# An antibody Fv against a bacterial DUF2283 protein

The starting design is an antibody Fv that lies across the strands and loops of a bacterial DUF2283 domain-containing protein, with the third heavy-chain loop at the centre of the contact. Every structure and outcome here is a computed prediction, and none has been measured.

Target: MKKPKVSFRPYGGSGPLSIHWYDAFGDAEEAVRGEGVCWYSPRGEILAVEFDDVDFSSDDQTLELKDGSIVHIKVKEGRVHTDLRQPSVDTAKERRAR

Starting design: VH: QVQLQESGPGLVKPSQTLSLTCTVSGYSISSGVDWNWIRQHPGKGLEWIGYIYKDDITSYNPSLKSRVTISRDTSKNQFSLKLSSVTAADTAVYYCARLRFAKSYWGQGTLVTVSS VL: DVVMTQSPLSLPVTLGQPASISCRSSQSLVYENVDNNLEWFQQRPGQSPRLLIYGVSIRASGVPDRFSGSGSGTDFTLKISRVEAEDVGVYYCYQFVNYRITFGQGTKLEIK

The predicted pose of the binder on its target:
């Protein structure tokens, strides 16, 4: 994944935070777990996410996405750290290659 | 699909209170996002009036703050604007809006005329 | 209060030619390791405003790639690489600072 662009809109010390690895387009889908949405490409690639409400002074949140990916943010001392972890898949036992 | 619709009187007399309601469908206003009122004077640009946010936290345009109240009724999924002591200078199209980064939603706007 | 100043206020453009709109903030919009929160809205005649660009340079959903945003600090630019008839309207920059929203004055783009 590319280094993402992070944008934050503080409405009183907190507010939405978006993370864009790529330009987003189309409609977003709600995260499976956590308060936020995700934009996917037509091929199902993760383009961007938006957390609904992040505390700019200190926060620690995750979104679980429909493919099992986890997006994590940590806000500490006015800095935002982001991480995207995609699931590992054991395909050797479950299907024949072809 | 998220939709916002303004409602209220189109004509208000000077010195009275302008009162508008925005009805939201397709999304709960009790979520942790902002709900805005914005107006546009005839032939002029956009002017932000204020917002209401989670836990009824509000922020108002300083030039209007003494006359503005924004409130919400979560049981009706509505939020409202009251602007007191209006004059002809308050004649404008009034919009309600939710300003999310990659996806903003605006009502269609309602003209409020302040006239004797 | 933060003041957002747009230039030009009126922008006549020939179809197919590029257009450029400047926005200047009276205060810096930079937060620590977060991109600027500068946004651009388009208002076509008779319509509600719609978001074009947020985070300085990120196109909103459904916005053609002929629109681009750039800038940093206090100086920002919206560019249209090739103006089309549907691009007629008023363009606003806006931003959050100190828990408030401020719009620029608007730039009226028209076909000459």
């Amino acid at each position: 994944m590319k280094k993402p662009k992070v944008s934050f809109r503080p409405y009183g010390g907190s507010g939405p935070l978006s993370i864009h690895w790529y330009d987003a387009f189309g409609d977003a889908e709600e995260a499976v777990r956590g308060e936020g949405v995700c934009w996917y490409s037509p091929r199902g690639e993760i383009l961007a996410v938006e957390f609904d409400d992040v505390d700019f002074s200190s926060d620690d949140q995750t979104l679980e996405l429909k493919d099992g990916s986890i997006v994590h943010i940590k806000v500490k001392e006015g800095r935002v750290h982001t991480d995207l972890r995609q699931p590992s898949v054991d395909t050797a036992k479950e299907r024949r290659a072809r | 699909q998220v939709q916002l619709q303004e409602s209220g009187p189109g004509l208000v007399k000077p010195s009275q209170t302008l009162s508008l309601t925005c009805t939201v469908s397709g999304y709960s206003i009790s979520s942790g996002v902002d709900w805005n009122w914005i107006r546009q004077h005839p032939g002029k640009g956009l002017e932000w009036i204020g917002y209401i946010y989670k836990d009824d936290i509000t922020s108002y345009n300083p030039s209007l703050k003494s006359r503005v109240t924004i409130s919400r009724d979560t049981s009706k999924n509505q939020f409202s604007l009251k602007l007191s002591s209006v004059t002809a200078a308050d004649t404008a199209v009034y919009y309600c809006a939710r300003l999310r980064f990659a996806k903003s939603y605006w009502g269609q706007g309602t003209l409020v005329t302040v006239s004797s | 209060d933060v003041v957002m100043t747009q230039s030009p206020l009126s922008l006549p453009v020939t179809l197919g030619q590029p257009a450029s709109i400047s926005c200047r903030s009276s205060q810096s919009l930079v937060y620590e390791n977060v991109d600027n929160n500068l946004e651009w809205f388009q208002q076509r005649p008779g319509q509600s405003p719609r978001l074009l660009i947020y985070g300085v340079s990120i196109r909103a959903s459904g916005v053609p790639d002929r629109f681009s945003g750039s800038g940093s600090g206090t100086d920002f630019t919206l560019k249209i690489s090739r103006v089309e008839a549907e691009d007629v309207g008023v363009y606003y920059c806006y931003q959050f600072v100190n828990y408030r929203i401020t719009f620029g004055q608007g730039t009226k783009l028209e076909i000459k």

Numbering is sequential along each chain. Binder residues carry VH or VL, and residues without a prefix belong to the target. VH F101 rests on the strands around F8 and L17, VH R100 pairs with E50 and D52, and VL E39 pairs with R9. Both chains surround Y11.

## Around the Y11 loop

The first design carries VH D34→G, replacing an aspartate that hydrogen-bonds to Y11 and lies against it. It is predicted to bind more tightly and becomes the running best. Glycine only grazes Y11, so the gain may come from no longer burying a carboxylate beside an aromatic ring.

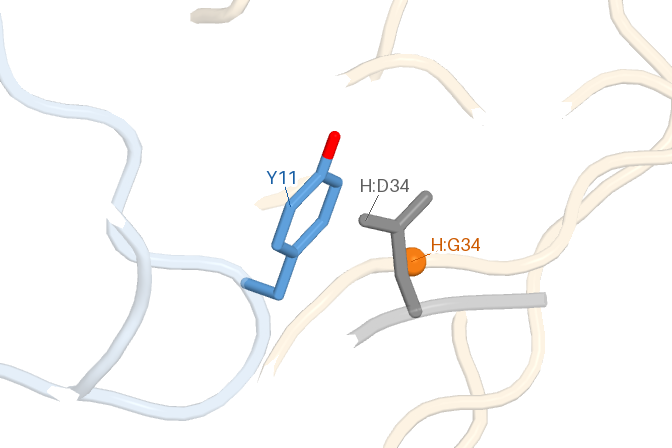
VH D34→G beside Y11, with the old side chain gray, the new one orange and target residues blue. Throughout, dashed lines are the polar contacts of just the one model drawn; the text counts only contacts that most of the models share.

Next come VL N37→H and VL Y99→G. The asparagine hydrogen-bonds to the F8 backbone, and the tyrosine covers P10, Y11 and G12. The pair is expected to enhance affinity greatly, and both are carried forward. Histidine keeps the backbone bond, while glycine just brushes P10. VH Y53 leaves S14, and VH Y27 gains V32, V37 and D52. Removing a bulky ring may let the Fv settle differently, though neither mutation is tested alone.

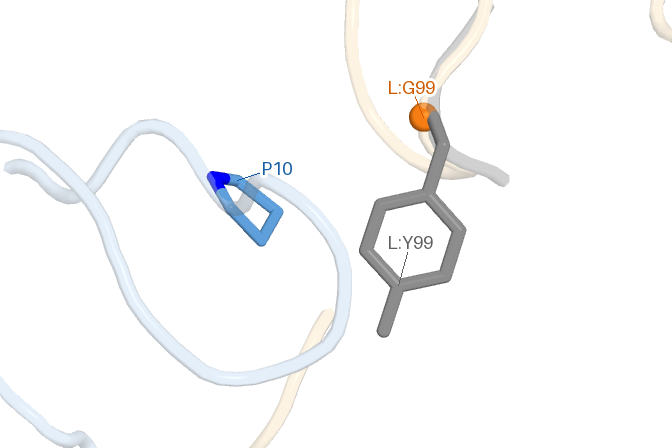
VL Y99→G near P10, with the old binder laid onto the new pose.

## The flank at H20 and the central loop

VL I58→R replaces an isoleucine nestled against H20, D23 and F25. This design is predicted to bind far more weakly than the running best. Arginine hydrogen-bonds to H20 and still touches D23, but both it and VL Y54 lose F25. The patch seems to prefer compact hydrophobic packing, despite the nearby acid.

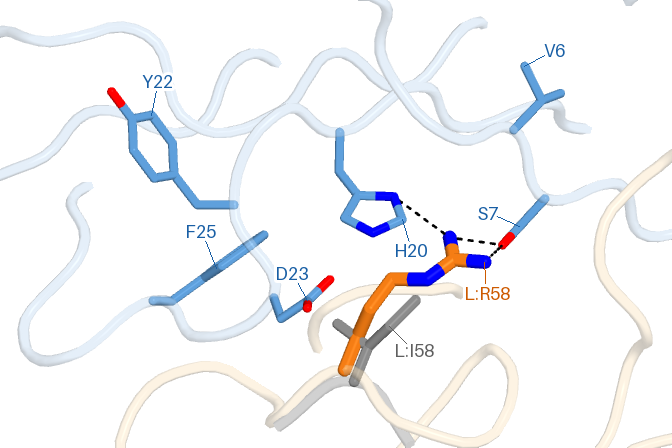
VL I58→R among H20, Y22, D23 and F25.

VH R100→W is combined with VL H37→Y. The arginine forms salt bridges with E50 and D52, and the histidine binds the F8 backbone. A large drop in affinity is expected. The pose shifts, with tryptophan against P16 and D52 and tyrosine along S7, F8 and R9. The added packing probably cannot repay the lost salt bridges and the bond to F8.

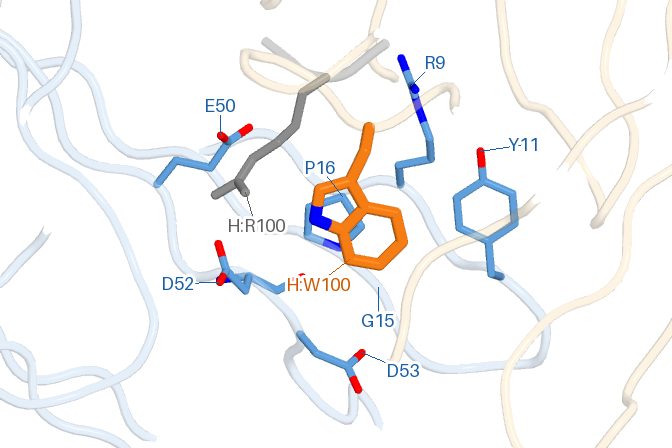
VH R100→W near P16, E50 and D52.

VH R98→P and VH F101→N replace an arginine paired with E30 and a ring that touches S7, F8, R9, P16, L17, S18 and E50. Predicted binding is much weaker. Proline makes no lasting contact, while asparagine hydrogen-bonds to R9 and the backbones of S7 and P16. Lost ring packing, the missing charge pair or a stiffened loop could each contribute.

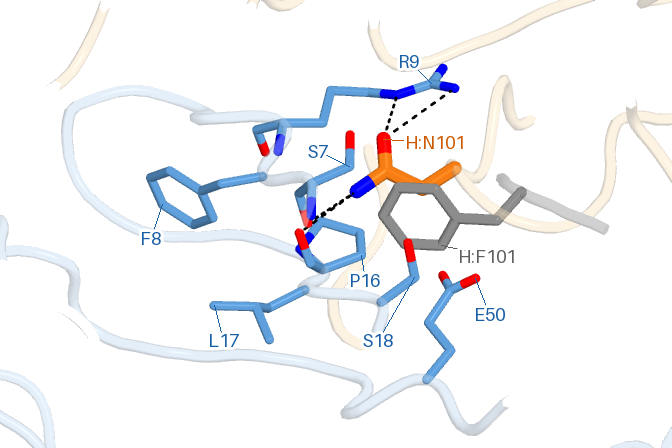
VH F101→N among S7, F8, R9, P16 and L17.

VH F101→V changes that same ring alone. It is expected to reduce affinity. Valine keeps much of the packing and makes a backbone bond to E50, but no longer reaches L17. The site apparently needs size as well as hydrophobicity.

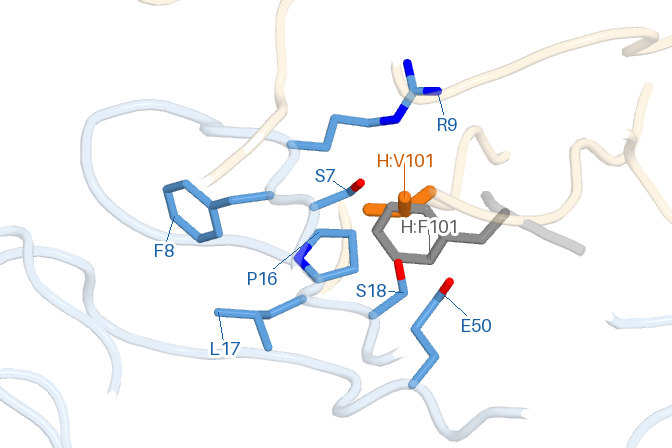
VH F101→V among F8, P16, L17 and E50.

## The first loops of VH and VL

VH G34→D restores the aspartate where glycine now makes a backbone bond to Y11, and VL N33→D changes a residue with no steady contact. The design is predicted to bind much more weakly. VH D34 again bonds to Y11 and presses on it, while VL D33 stays free, and VH R98 loses E30. The earlier single mutation makes VH D34 the likelier cause.

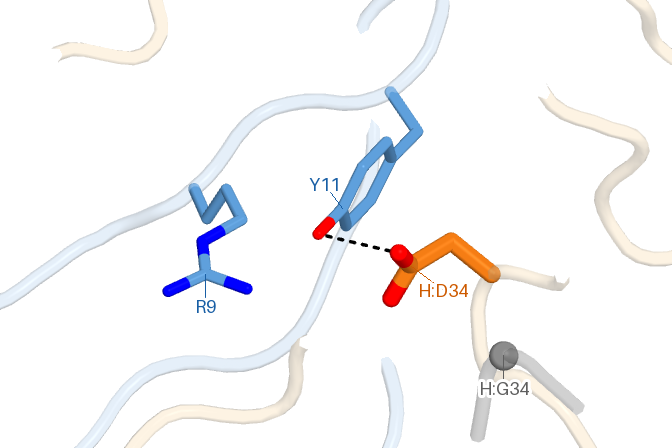
VH G34→D beside R9 and Y11.

VL V34→F and VL Y54→I alter a valine that skims V6 and F8 and a framework tyrosine resting on F25. Together they are expected to reduce affinity sharply. Phenylalanine spreads over V6, S7, F8, F56 and V80, but isoleucine loses touch with the target. Either the new ring displaces the Fv or the F25 contact outweighs it, and the pair cannot say which.

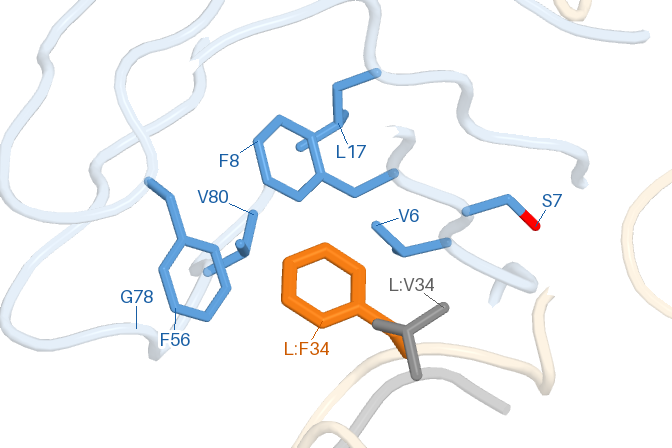
VL V34→F near V6, F8, F56 and V80.

Histidines enter with VH G32→H and VL N36→H. The glycine lies at the fringe of P16, D52 and D53, and the asparagine hydrogen-bonds to S7 and the V6 backbone. Much weaker binding is predicted. The pose moves, leaving VH H32 on D53 and VL H36 on P10 without the asparagine's bonds. One or both sites may lack room for a ring.

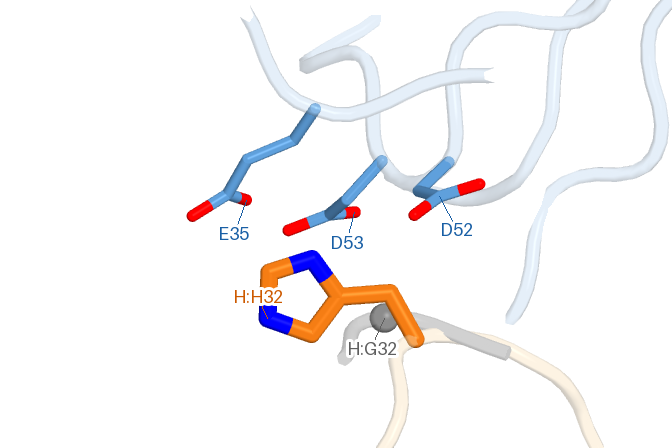
VH G32→H near E35, D52 and D53.

## Aromatics along F8 to Y11

VH Y51→T and VL F96→I replace a ring touching Y11 and another spanning R9, P10 and Y11. Affinity is expected to fall steeply. In the shifted pose, threonine makes no steady contact and isoleucine misses P10. The smaller side chains probably support this loop less well.

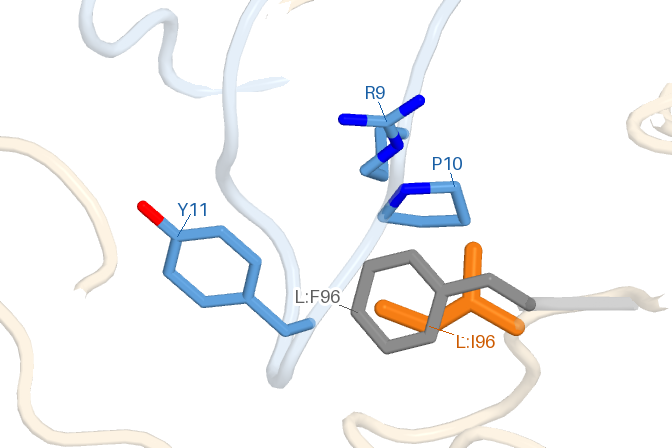
VL F96→I beside R9, P10 and Y11.

VL Y31→T exchanges a tyrosine lying on F8 and P10. The design is predicted to bind far more weakly. Threonine holds neither residue, and VH R100 loses its backbone bond to R9. Because this mutation stands alone, it suggests that the ring's reach helps seat the whole Fv.

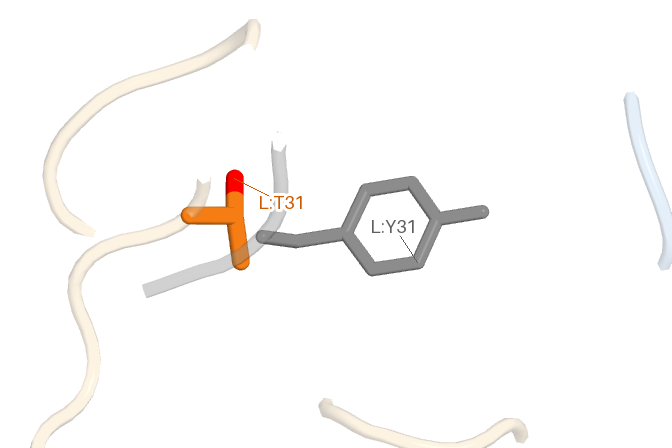
VL Y31→T, with the old binder laid onto the new pose and no target residue close enough to draw.

## Polar contacts at R9, D53 and the D23 loop

VH Y53→F accompanies VL E39→Q. The tyrosine touches Y11 and hydrogen-bonds to D53, and the glutamate pairs with R9. This design is expected to reduce affinity greatly. No reliable pose emerges, so its contacts cannot be read. Losing the charge opposite R9 is a plausible but unproven cause.

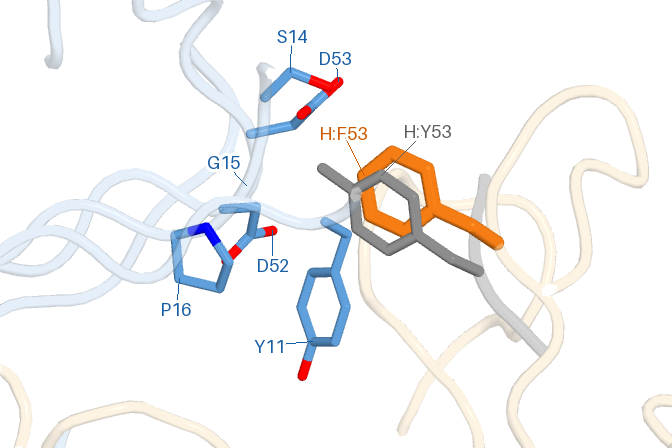
VH Y53→F near Y11, S14 and D53.

VH F101→P and VL R59→G replace the central ring and an arginine that touches A24 and makes backbone bonds with D23 and F25. Far weaker binding is predicted. Glycine keeps those bonds but loses A24, while proline touches only P16 and E50. Given the valine result, the missing ring probably explains much of the loss.

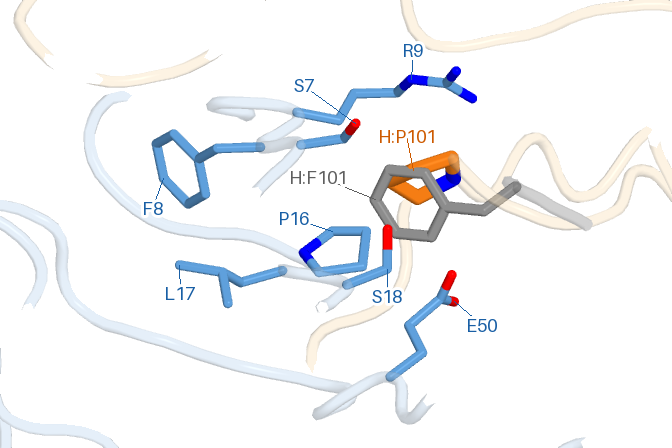
VH F101→P among F8, P16, L17 and E50.

VH G34→A and VL R59→Q revisit the glycine bonded to Y11 and the same arginine beside A24. Predicted affinity is essentially unchanged, and the running best stays. Alanine leans on Y11, and glutamine preserves the arginine's contacts. A methyl group seems to fit at VH 34, and the backbone bonds at VL 59 evidently need no positive charge.

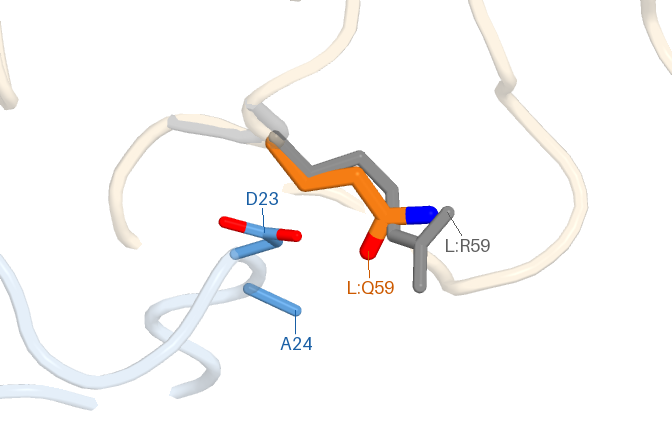
VL R59→Q beside D23 and A24.

VL N33→D, at a position still without steady contact, now joins VL E39→D, which shortens the partner of R9. The design is predicted to bind more tightly and becomes the running best, with both mutations kept. VL D39 retains the salt bridge and VL D33 remains free. The contacts do not explain the gain, and neither mutation can take sole credit.

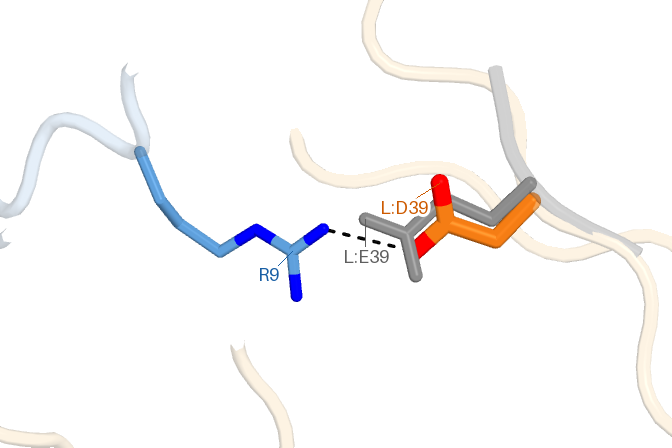
VL E39→D opposite R9.

VH Y53→N replaces a tyrosine that now lies on Y11 and G15 and hydrogen-bonds to D53. It is expected to reduce affinity substantially. Asparagine bonds to the Y11 backbone instead, the pose shifts, and VH Y27 leaves V32 and V37. A short amide apparently cannot supply the ring's packing.

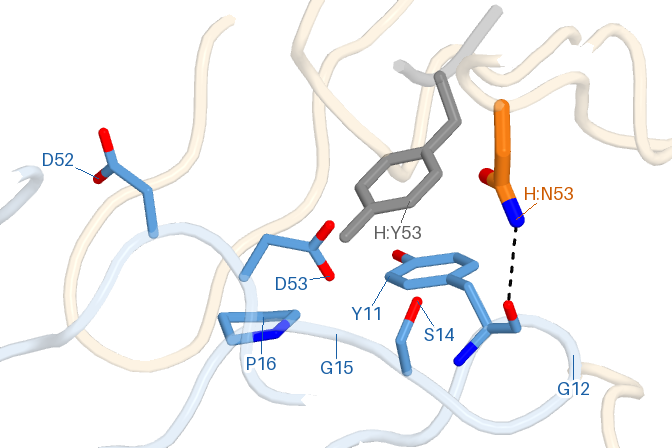
VH Y53→N near Y11, G15 and D53.

VH Y53→F changes that same tyrosine, alongside VL F96→W at the ring covering R9, P10 and Y11. The design is predicted to bind about as tightly as the running best, which it does not replace. Phenylalanine keeps Y11 and G15 without the D53 bond, and tryptophan keeps R9 and Y11. The hydroxyl therefore looks dispensable, which casts more suspicion on VL E39→Q in the earlier pair.

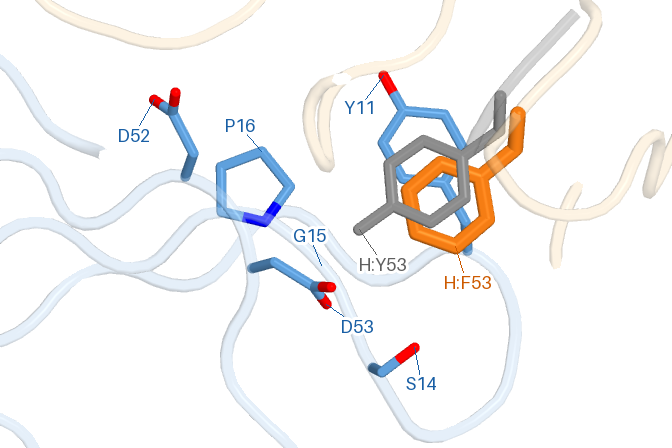
VH Y53→F beside Y11, G15 and D53.

## The assembled interface

The best design overall carries VH D34→G with VL N33→D, VL N37→H, VL E39→D and VL Y99→G. Its interface is modelled with confidence, and it is predicted to bind far more tightly than the starting design.

Final design: VH: QVQLQESGPGLVKPSQTLSLTCTVSGYSISSGVGWNWIRQHPGKGLEWIGYIYKDDITSYNPSLKSRVTISRDTSKNQFSLKLSSVTAADTAVYYCARLRFAKSYWGQGTLVTVSS VL: DVVMTQSPLSLPVTLGQPASISCRSSQSLVYEDVDNHLDWFQQRPGQSPRLLIYGVSIRASGVPDRFSGSGSGTDFTLKISRVEAEDVGVYYCYQFVNGRITFGQGTKLEIK

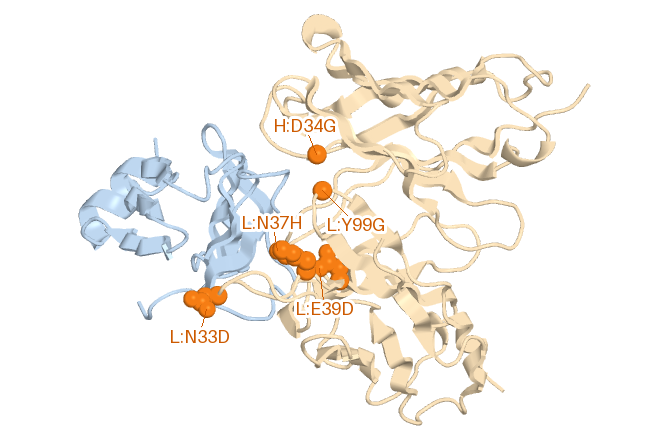
The final complex, with the target pale blue, the binder pale orange and side chains that differ from the start as orange spheres.

The predictions favor a binder that surrounds the target's S7 to Y11 stretch with aromatic rings. Single mutations make the clearest case for phenylalanine at VH 101, tyrosine at VL 31 and a ring at VH 53, along with isoleucine at VL 58 against H20 and F25. Paired mutations suggest keeping aromatics at VH 51, VL 54 and VL 96 too.

With the same caution about pairs, they favor an acid at VL 39 for R9, and arginines at VH 100 for E50 and D52 and at VH 98 for E30. VH 34 does best small and uncharged, and glycine at VL 99 is favored together with histidine at VL 37.

The changes to avoid are a carboxylate at VH 34 against Y11, arginine at VL 58, and small or polar replacements for the central rings. New hydrogen bonds or extra local packing repeatedly fail to raise predicted affinity when established contacts are given up.